The binder covers a short strand and its neighbouring helices and loops on the MTTase N-terminal domain of RimO, the ribosomal protein uS12 methylthiotransferase of Thermoanaerobacter sp. All structures and binding outcomes here are predictions, with no experiment behind them.

Target sequence: KNVGIISLGCHKNTIDSEKMLAILKEKGYNIVNDENKADILIINTCGFIEDAKRESIECIIEMGKLKKHRLKYLIATGCLSERYNKELLKELPELDAVIGTGDFHKIAEVIEKIEK

The starting binder is a 126-residue nanobody (VHH) that cannot be placed reliably on the target.

Starting sequence: EVQLVESGGGLVQAGGSLRLFCAASGFTVSSYSVAWLRQAPGKRREWVADITSDGSTDYADSVKDRFTISRDNAKNTVSLQMNSLKPEDTAIYFCARDLFFYYDKKGNRWSEFDYWGQGTQVTVSS

The predicted pose of the binder on its target:
């Protein structure tokens, strides 16, 4: 399975995304840099300021279009996801899961669960 | 070492109110998601409410509008105010540190709790 991550906003999100990629690679996922080649795409969102919130929502909508092609699962994590979790799911049906905590070491379990 | 200790349980008449407290040690309650769960006799443990590190709160549908979760960072405690209590609220109430949670597209909540309190009994008589 090909997994991609899009990191939005701040330096913290970049670091968290790198940690998530390492975990996924250890679990045997193939990491891709091109979202068009991903079966699973994680958007590490930012909502610290209004511009970052808008950017995160726009990214989710745009990447959701890829579900017409190769992409099977779209997951949101990060601070926007923590703050608005259920609201994001209500407004953005493109999402298959919304992670509500900063403890990303369980990202592989989320992927395994939604694939069932 | 991480510990969670519940208190405030007791016997109360239907329609009454009760406030539960969860005292945390070994971690800062504002740094984690802390949840209240309950287990009625013969039933599975069910999630009741949580408060996240940023102060956002969420509730199970069965207790929404009757229960309020809150946090006192100075005392390192989490509280559950329970109003308009019903006999079906009878249960052992636990607080737990919620290490990780997510919502699936159907809106189901999936949580991983790493530390639990011993529980406090709430009994609501009719």
């Amino acid at each position: 399975k090909n997994v991609g991550i899009i990191s939005l906003g701040c330096h913290k999100n970049t670091i968290d995304s790198e940690k998530m990629l390492a975990i996924l690679k250890e679990k045997g996922y193939n990491i891709v840099n091109d979202e068009n080649k991903a079966d699973i795409l994680i958007i590490n969102t930012c909502g610290f300021i209004e511009d970052a919130k808008r950017e995160s929502i726009e990214c989710i909508i745009e990447m959701g279009k890829l579900k017409k092609h190769r992409l099977k699962y779209l997951i949101a994590t990060g601070c926007l996801s923590e703050r608005y979790n259920k609201e994001l799911l209500k407004e953005l049906p493109e999402l298959d899961a919304v992670i509500g905590t900063g403890d990303f070491h369980k990202i592989a379990e989320v992927i395994e669960k939604i694939e069932k | 070492e991480v510990q969670l200790v519940e208190s405030g349980g007791g016997l109360v008449q239907a329609g009454g109110s009760l406030r539960l407290f969860c005292a945390a040690s070994g971690f800062t309650v504002s740094s984690y998601s802390v949840a209240w769960l309950r287990q009625a006799p013969g039933k599975r443990r069910e999630w009741v409410a949580d408060i996240t590190s940023d102060g956002s709160t969420d509730y199970a549908d069965s207790v929404k509008d009757r229960f309020t979760i809150s946090r006192d960072n100075a005392k390192n405690t989490v509280s559950l105010q329970m109003n308009s209590l019903k006999p079906e609220d009878t249960a052992i109430y636990f607080c737990a540190r919620d290490l990780f949670f997510y919502y699936d597209k159907k809106g189901n909540r999936w949580s991983e709790f790493d530390y639990w309190g011993q529980g406090t009994q709430v009994t609501v008589s009719s």

Numbering runs sequentially along each chain and follows no antibody scheme.

## Mutant 1: positions 99, 100 and 103

Leu99Thr, Phe100Asp and Tyr103Val alter CDR3, whose starting contacts are unknown. For this mutant, we'd expect weaker binding than for the starting design, which remains the current lead. Neither has a dependable pose, so contacts cannot explain the difference.

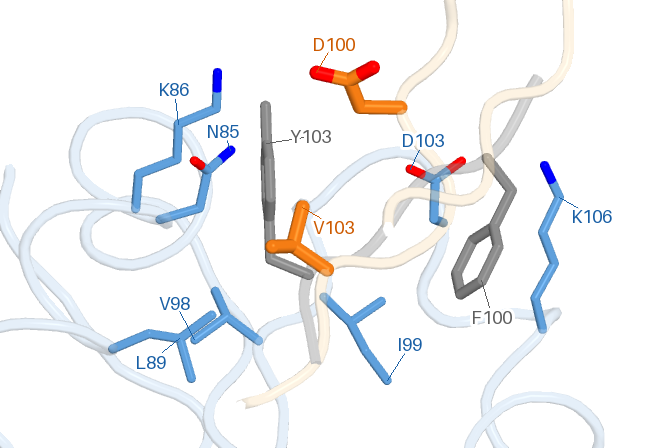
Tyr103Val and Phe100Asp near target Asn85, Lys86 and Lys106, with old side chains gray, new ones orange and target residues blue. In every panel, a dashed line is a polar contact in that particular model; the discussion ignores those that don't recur across predictions.

## Mutant 2: positions 56 and 102

Ser56Trp enlarges a CDR2 side chain and Tyr102Phe removes a CDR3 hydroxyl, again without known prior contacts. The predicted interaction is strengthened, and both mutations carry forward.

A credible pose emerges, with Trp56 against target Arg83 and Phe102 against target Ile99, Val110 and Lys113. That largely nonpolar patch may prefer a ring without a hydroxyl, though either mutation could be responsible.

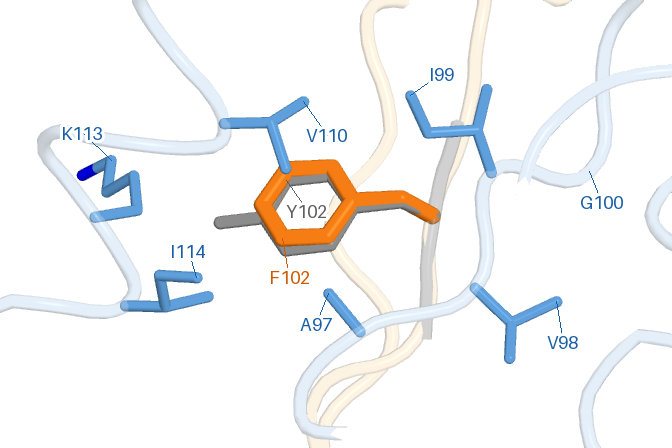
Tyr102Phe beside target Ile99, Val110, Lys113 and Ile114.

## Mutant 3: position 102

Phe102Leu replaces the ring lying on target Ile99, Val110 and Lys113. Following this mutation, the modelled complex shows severely impaired binding. The pose becomes uncertain, suggesting that hydrophobicity alone is insufficient and the ring's size or flat shape matters.

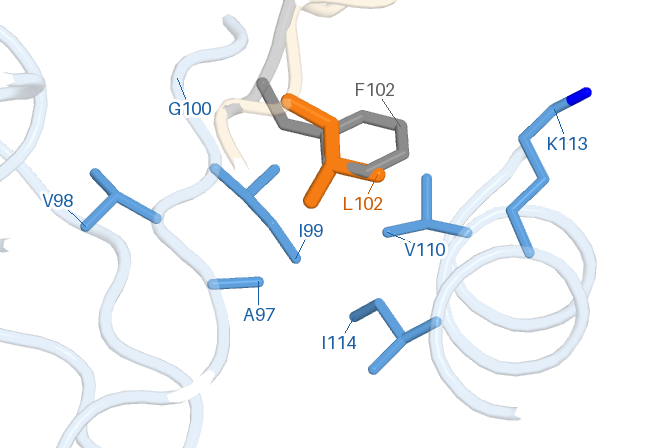
Phe102Leu with target Ile99, Val110 and Lys113.

## Mutant 4: positions 52, 99 and 100

Thr52Ser trims a CDR2 residue that touches and hydrogen-bonds to target Glu82. Leu99Ser replaces a side chain grazing target Thr101 and Asp103, and Phe100Asn a ring resting on those residues and target Lys106.

Together they seem to diminish predicted affinity sharply. No reliable pose remains; lost nonpolar surface is a plausible cause, but the mutations cannot be separated.

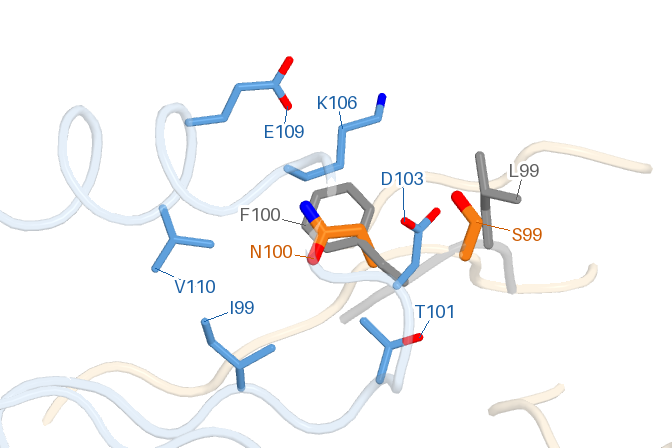
Phe100Asn and Leu99Ser near target Thr101, Asp103 and Lys106.

## Mutant 5: position 33

Ser33Asp adds charge where CDR1 brushes target Thr101. It likely makes the nanobody a looser binder than the current lead, as modelled.

Asp33 makes the same faint contact, while binder Tyr59 loses its backbone hydrogen bond to target Lys86. A carboxylate may be costly here without a positive partner.

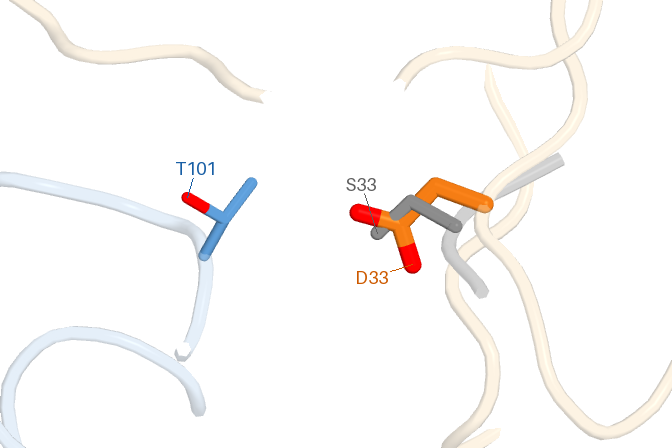
Ser33Asp beside target Thr101.

## Mutant 6: positions 54, 58 and 100

Asp54Gly removes an acid close to target Glu82, Asp58Gln replaces the salt-bridge partner of target Lys86, and Phe100Tyr extends the ring on target Thr101, Asp103 and Lys106. We'd expect stronger binding from this mutant, which becomes the current lead.

The Gly54 backbone hydrogen-bonds to target Glu82, which binder Trp56 now also contacts. Gln58 rests on target Asn85, and Tyr100 on target Lys106 and Val110. Relief of charge repulsion may outweigh losing the salt bridge and binder Tyr59's hydrogen bond, although no mutation is tested alone.

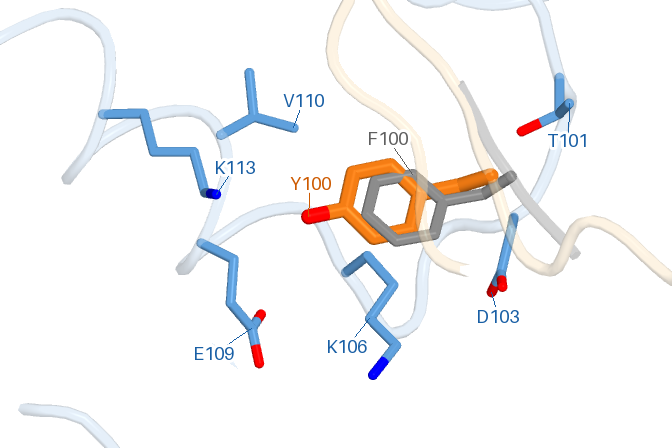
Phe100Tyr among target Thr101, Asp103, Lys106 and Val110.

## Mutant 7: positions 56, 58 and 102

Trp56Glu replaces the ring on target Glu82 and Arg83, Gln58Asn shortens the residue on target Asn85, and Phe102Val shrinks the one on target Ile99, Val110 and Lys113. The computed interaction is weakened.

Glu56 sits near the like-charged target Glu87, and Val102 contacts target Ile114 instead. Asn58 hydrogen-bonds to target Lys86 and binder Tyr32 to target Gly102, but binder Thr52 and Gly54 lose their bonds to target Glu82. Repulsion and lost aromatic packing probably outweigh the gains.

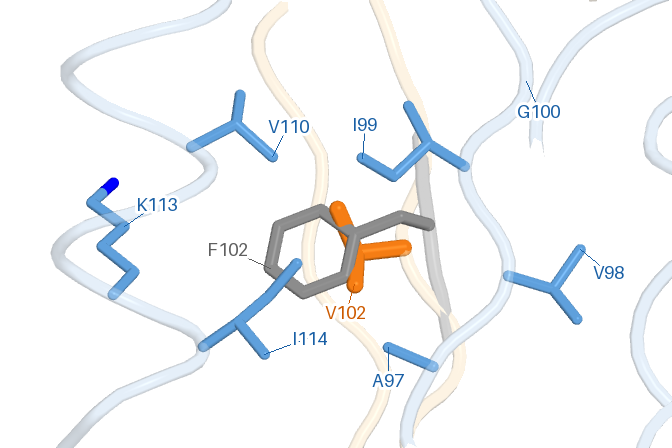
Phe102Val with target Ile99, Val110, Lys113 and Ile114.

## Mutant 8: positions 53, 56 and 103

Ser53Arg enlarges a residue skimming target Glu82, and Trp56Pro removes the indole on target Glu82 and Arg83. Tyr103Ile changes a residue that lies against target Asn85 and Lys86 and pairs with target Val98 through the backbone. Following these mutations, the complex shows greatly impaired predicted binding.

Ile103 keeps those contacts and adds target Leu89, while Pro56 retains only target Arg83. Arg53 forms a salt bridge with target Glu82 but approaches the positive target Lys12. Binder Thr52 and Gly54 lose their hydrogen bonds, so the trouble may lie in CDR2.

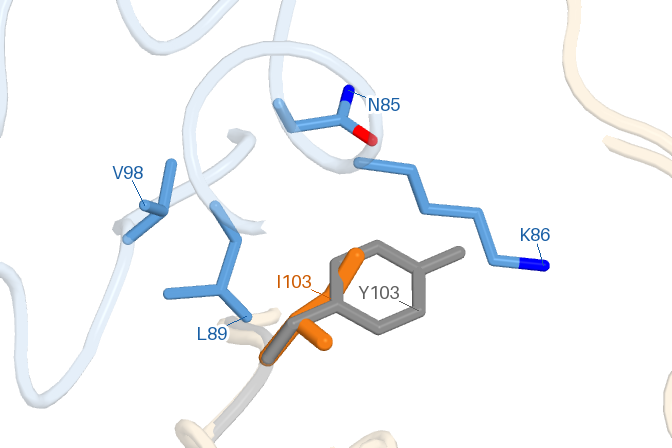
Tyr103Ile beside target Asn85, Lys86, Leu89 and Val98.

## Mutant 9: positions 56 and 58

Trp56Ser and Gln58Asp restore starting residues where the tryptophan covers target Glu82 and Arg83 and the glutamine meets target Asn85. The pair seems to diminish modelled affinity.

Ser56 hydrogen-bonds to the backbone of target Arg83, and Asp58 regains its salt bridge with target Lys86. These apparently fail to compensate for losing the indole's packing and the bonds from binder Thr52 and Gly54 to target Glu82.

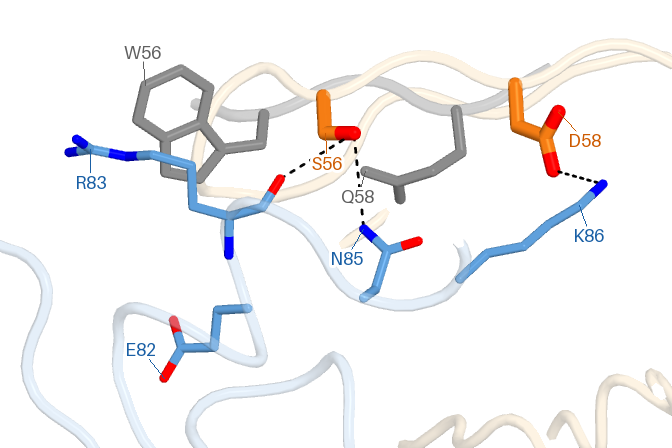
Trp56Ser and Gln58Asp with target Glu82, Arg83, Asn85 and Lys86.

## Mutant 10: positions 101 and 110

Phe101Leu alters a residue that contacts target Asn85, Gly100 and Thr101 and pairs with that glycine's backbone. Trp110Tyr shrinks the ring on target Lys113. The prediction is a far looser binder than the current lead.

The nanobody has no trustworthy placement. Its Phe101 ring may help seat CDR3 along the strand, but Trp110Tyr could also contribute.

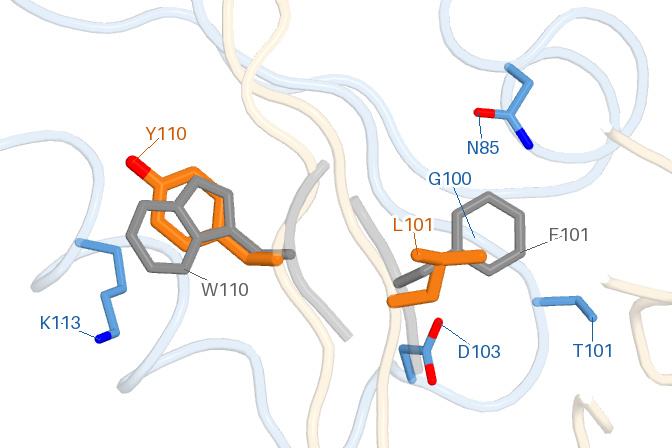
Phe101Leu and Trp110Tyr near target Asn85, Gly100, Thr101 and Lys113.

## Mutant 11: positions 104 and 105

Asp104Phe and Lys105Ile make charged CDR3 residues hydrophobic. Asp104 lightly touches target Leu89, Asp96, Ala97 and Ile114. Lys105, though near target Lys67, forms a salt bridge and a backbone hydrogen bond with target Asp96.

We'd expect much weaker binding than the current lead's. The pose is unresolved, so losing the salt bridge and crowding the loop are only possible explanations.

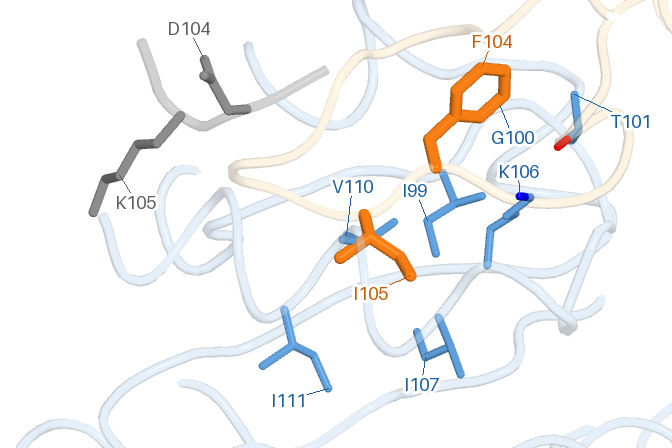
Lys105Ile and Asp104Phe laid onto the current lead's pose, with target Ile99, Lys106, Ile107 and Val110 drawn.

## Mutant 12: position 98

Asp98Thr neutralizes a CDR3 residue with no consistent target contact. In this mutant, the predicted interaction is greatly strengthened, and it becomes the current lead.

Thr98 only grazes target Thr101, but binder Ser33 now packs against that threonine. New backbone hydrogen bonds join binder Leu99 to target Asp103 and binder Phe101 to target Thr101. Meanwhile, binder Trp110 leaves target Lys113, and binder Glu112 loses its salt bridge with target Lys106. An uncharged, β-branched residue plausibly favors the extended backbone needed for closer pairing.

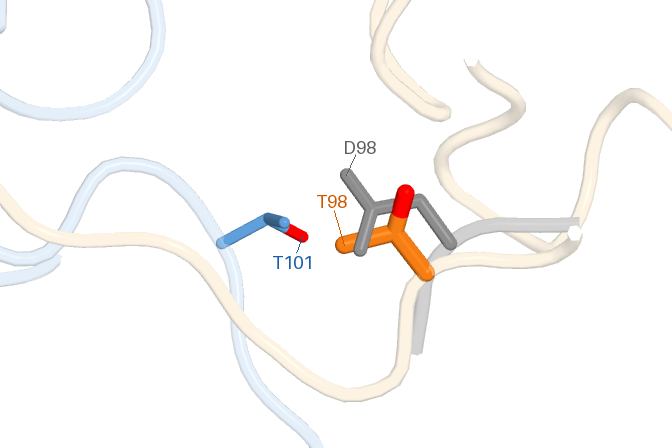
Asp98Thr beside target Thr101.

## Mutant 13: positions 54 and 104

Gly54Arg adds a side chain where the backbone bonds to target Glu82, and Asp104Met replaces a residue skirting target Leu89, Asp96 and Ala97. Following both mutations, computed binding is heavily impaired.

Arg54 contacts target Cys79 and forms a salt bridge with target Glu82, but nears target Lys12. Met104 reaches target Ile114. The recently gained backbone bonds of binder Leu99 and Phe101 disappear, which, along with charge repulsion, may explain the drop.

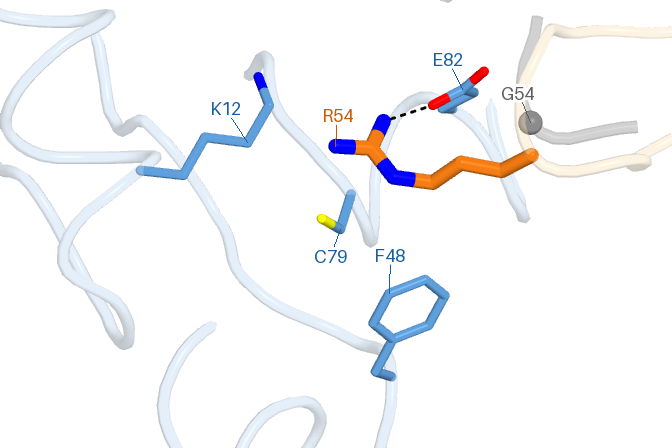
Gly54Arg among target Lys12, Phe48, Cys79 and Glu82.

## Mutant 14: positions 56 and 58 with Thr98

Trp56Ser and Gln58Asp recur on the newer lead, replacing residues that touch target Glu82, Arg83 and Asn85. They seem to reduce predicted affinity steeply.

Asp58 again pairs with target Lys86, but Ser56 hardly reaches the target. Binder Ser33 and Phe101 lose packing on target Thr101 and Asn85 respectively, and binder Leu99 loses its backbone bond, suggesting that CDR2 helps position the other loops.

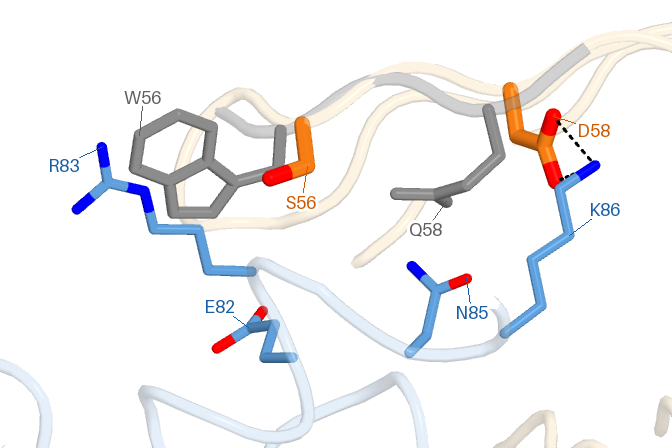
Trp56Ser and Gln58Asp near target Glu82, Arg83, Asn85 and Lys86.

## Mutant 15: positions 54 and 56

Gly54Ser changes the residue hydrogen-bonded to target Glu82, and Trp56Ser removes the ring over target Glu82 and Arg83. The result is expected to be a looser binder than the current lead.

Both serines make only glancing contact. Every mutant that removes Trp56 fares worse, consistent with useful packing there, although none changes it alone.

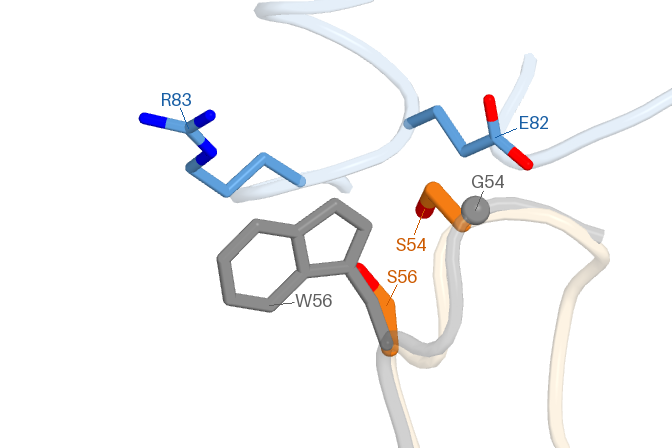
Trp56Ser and Gly54Ser beside target Glu82 and Arg83.

## What the predictions favor

The best design is mutant 12, predicted to bind far better than the start, with a well-defined interface. It carries Asp54Gly, Ser56Trp, Asp58Gln, Asp98Thr, Phe100Tyr and Tyr102Phe.

Final sequence: EVQLVESGGGLVQAGGSLRLFCAASGFTVSSYSVAWLRQAPGKRREWVADITSGGWTQYADSVKDRFTISRDNAKNTVSLQMNSLKPEDTAIYFCARTLYFFYDKKGNRWSEFDYWGQGTQVTVSS

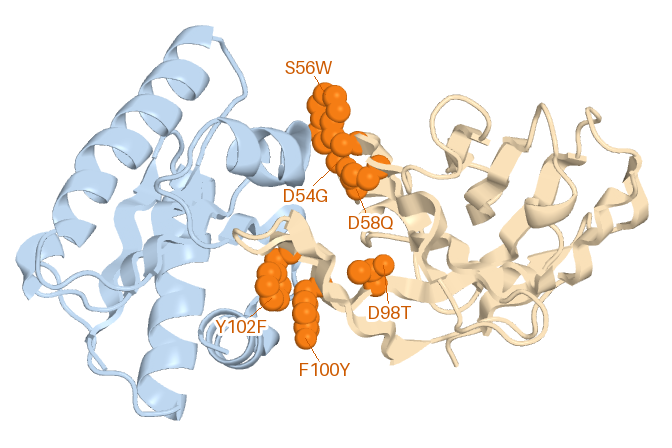
The final complex, with the target pale blue, the binder pale orange and side chains that differ from the start as orange spheres.

The predictions favor a CDR3 whose backbone, at positions 99, 101, 103 and 105, pairs along target Asp96 to Asp103. The clearest side-chain preferences come from single mutations: threonine over aspartate at binder position 98, serine over aspartate at 33, and phenylalanine over leucine at 102, facing target Ile99, Val110, Lys113 and Ile114.

Combined mutations give softer support for aromatics at binder positions 100, 101 and 103, and for lysine at 105 opposite target Asp96. In CDR2, they favor Thr52 and Gly54 hydrogen-bonding to target Glu82, Trp56 covering target Glu82 and Arg83, and a neutral Gln58 against target Asn85.

The predictions disfavor shrinking the interface aromatics, placing acids at binder positions 54 or 56, and putting arginine at 53 or 54 near target Lys12. Mutants that gain a salt bridge while giving up backbone hydrogen bonds are consistently predicted to bind more weakly.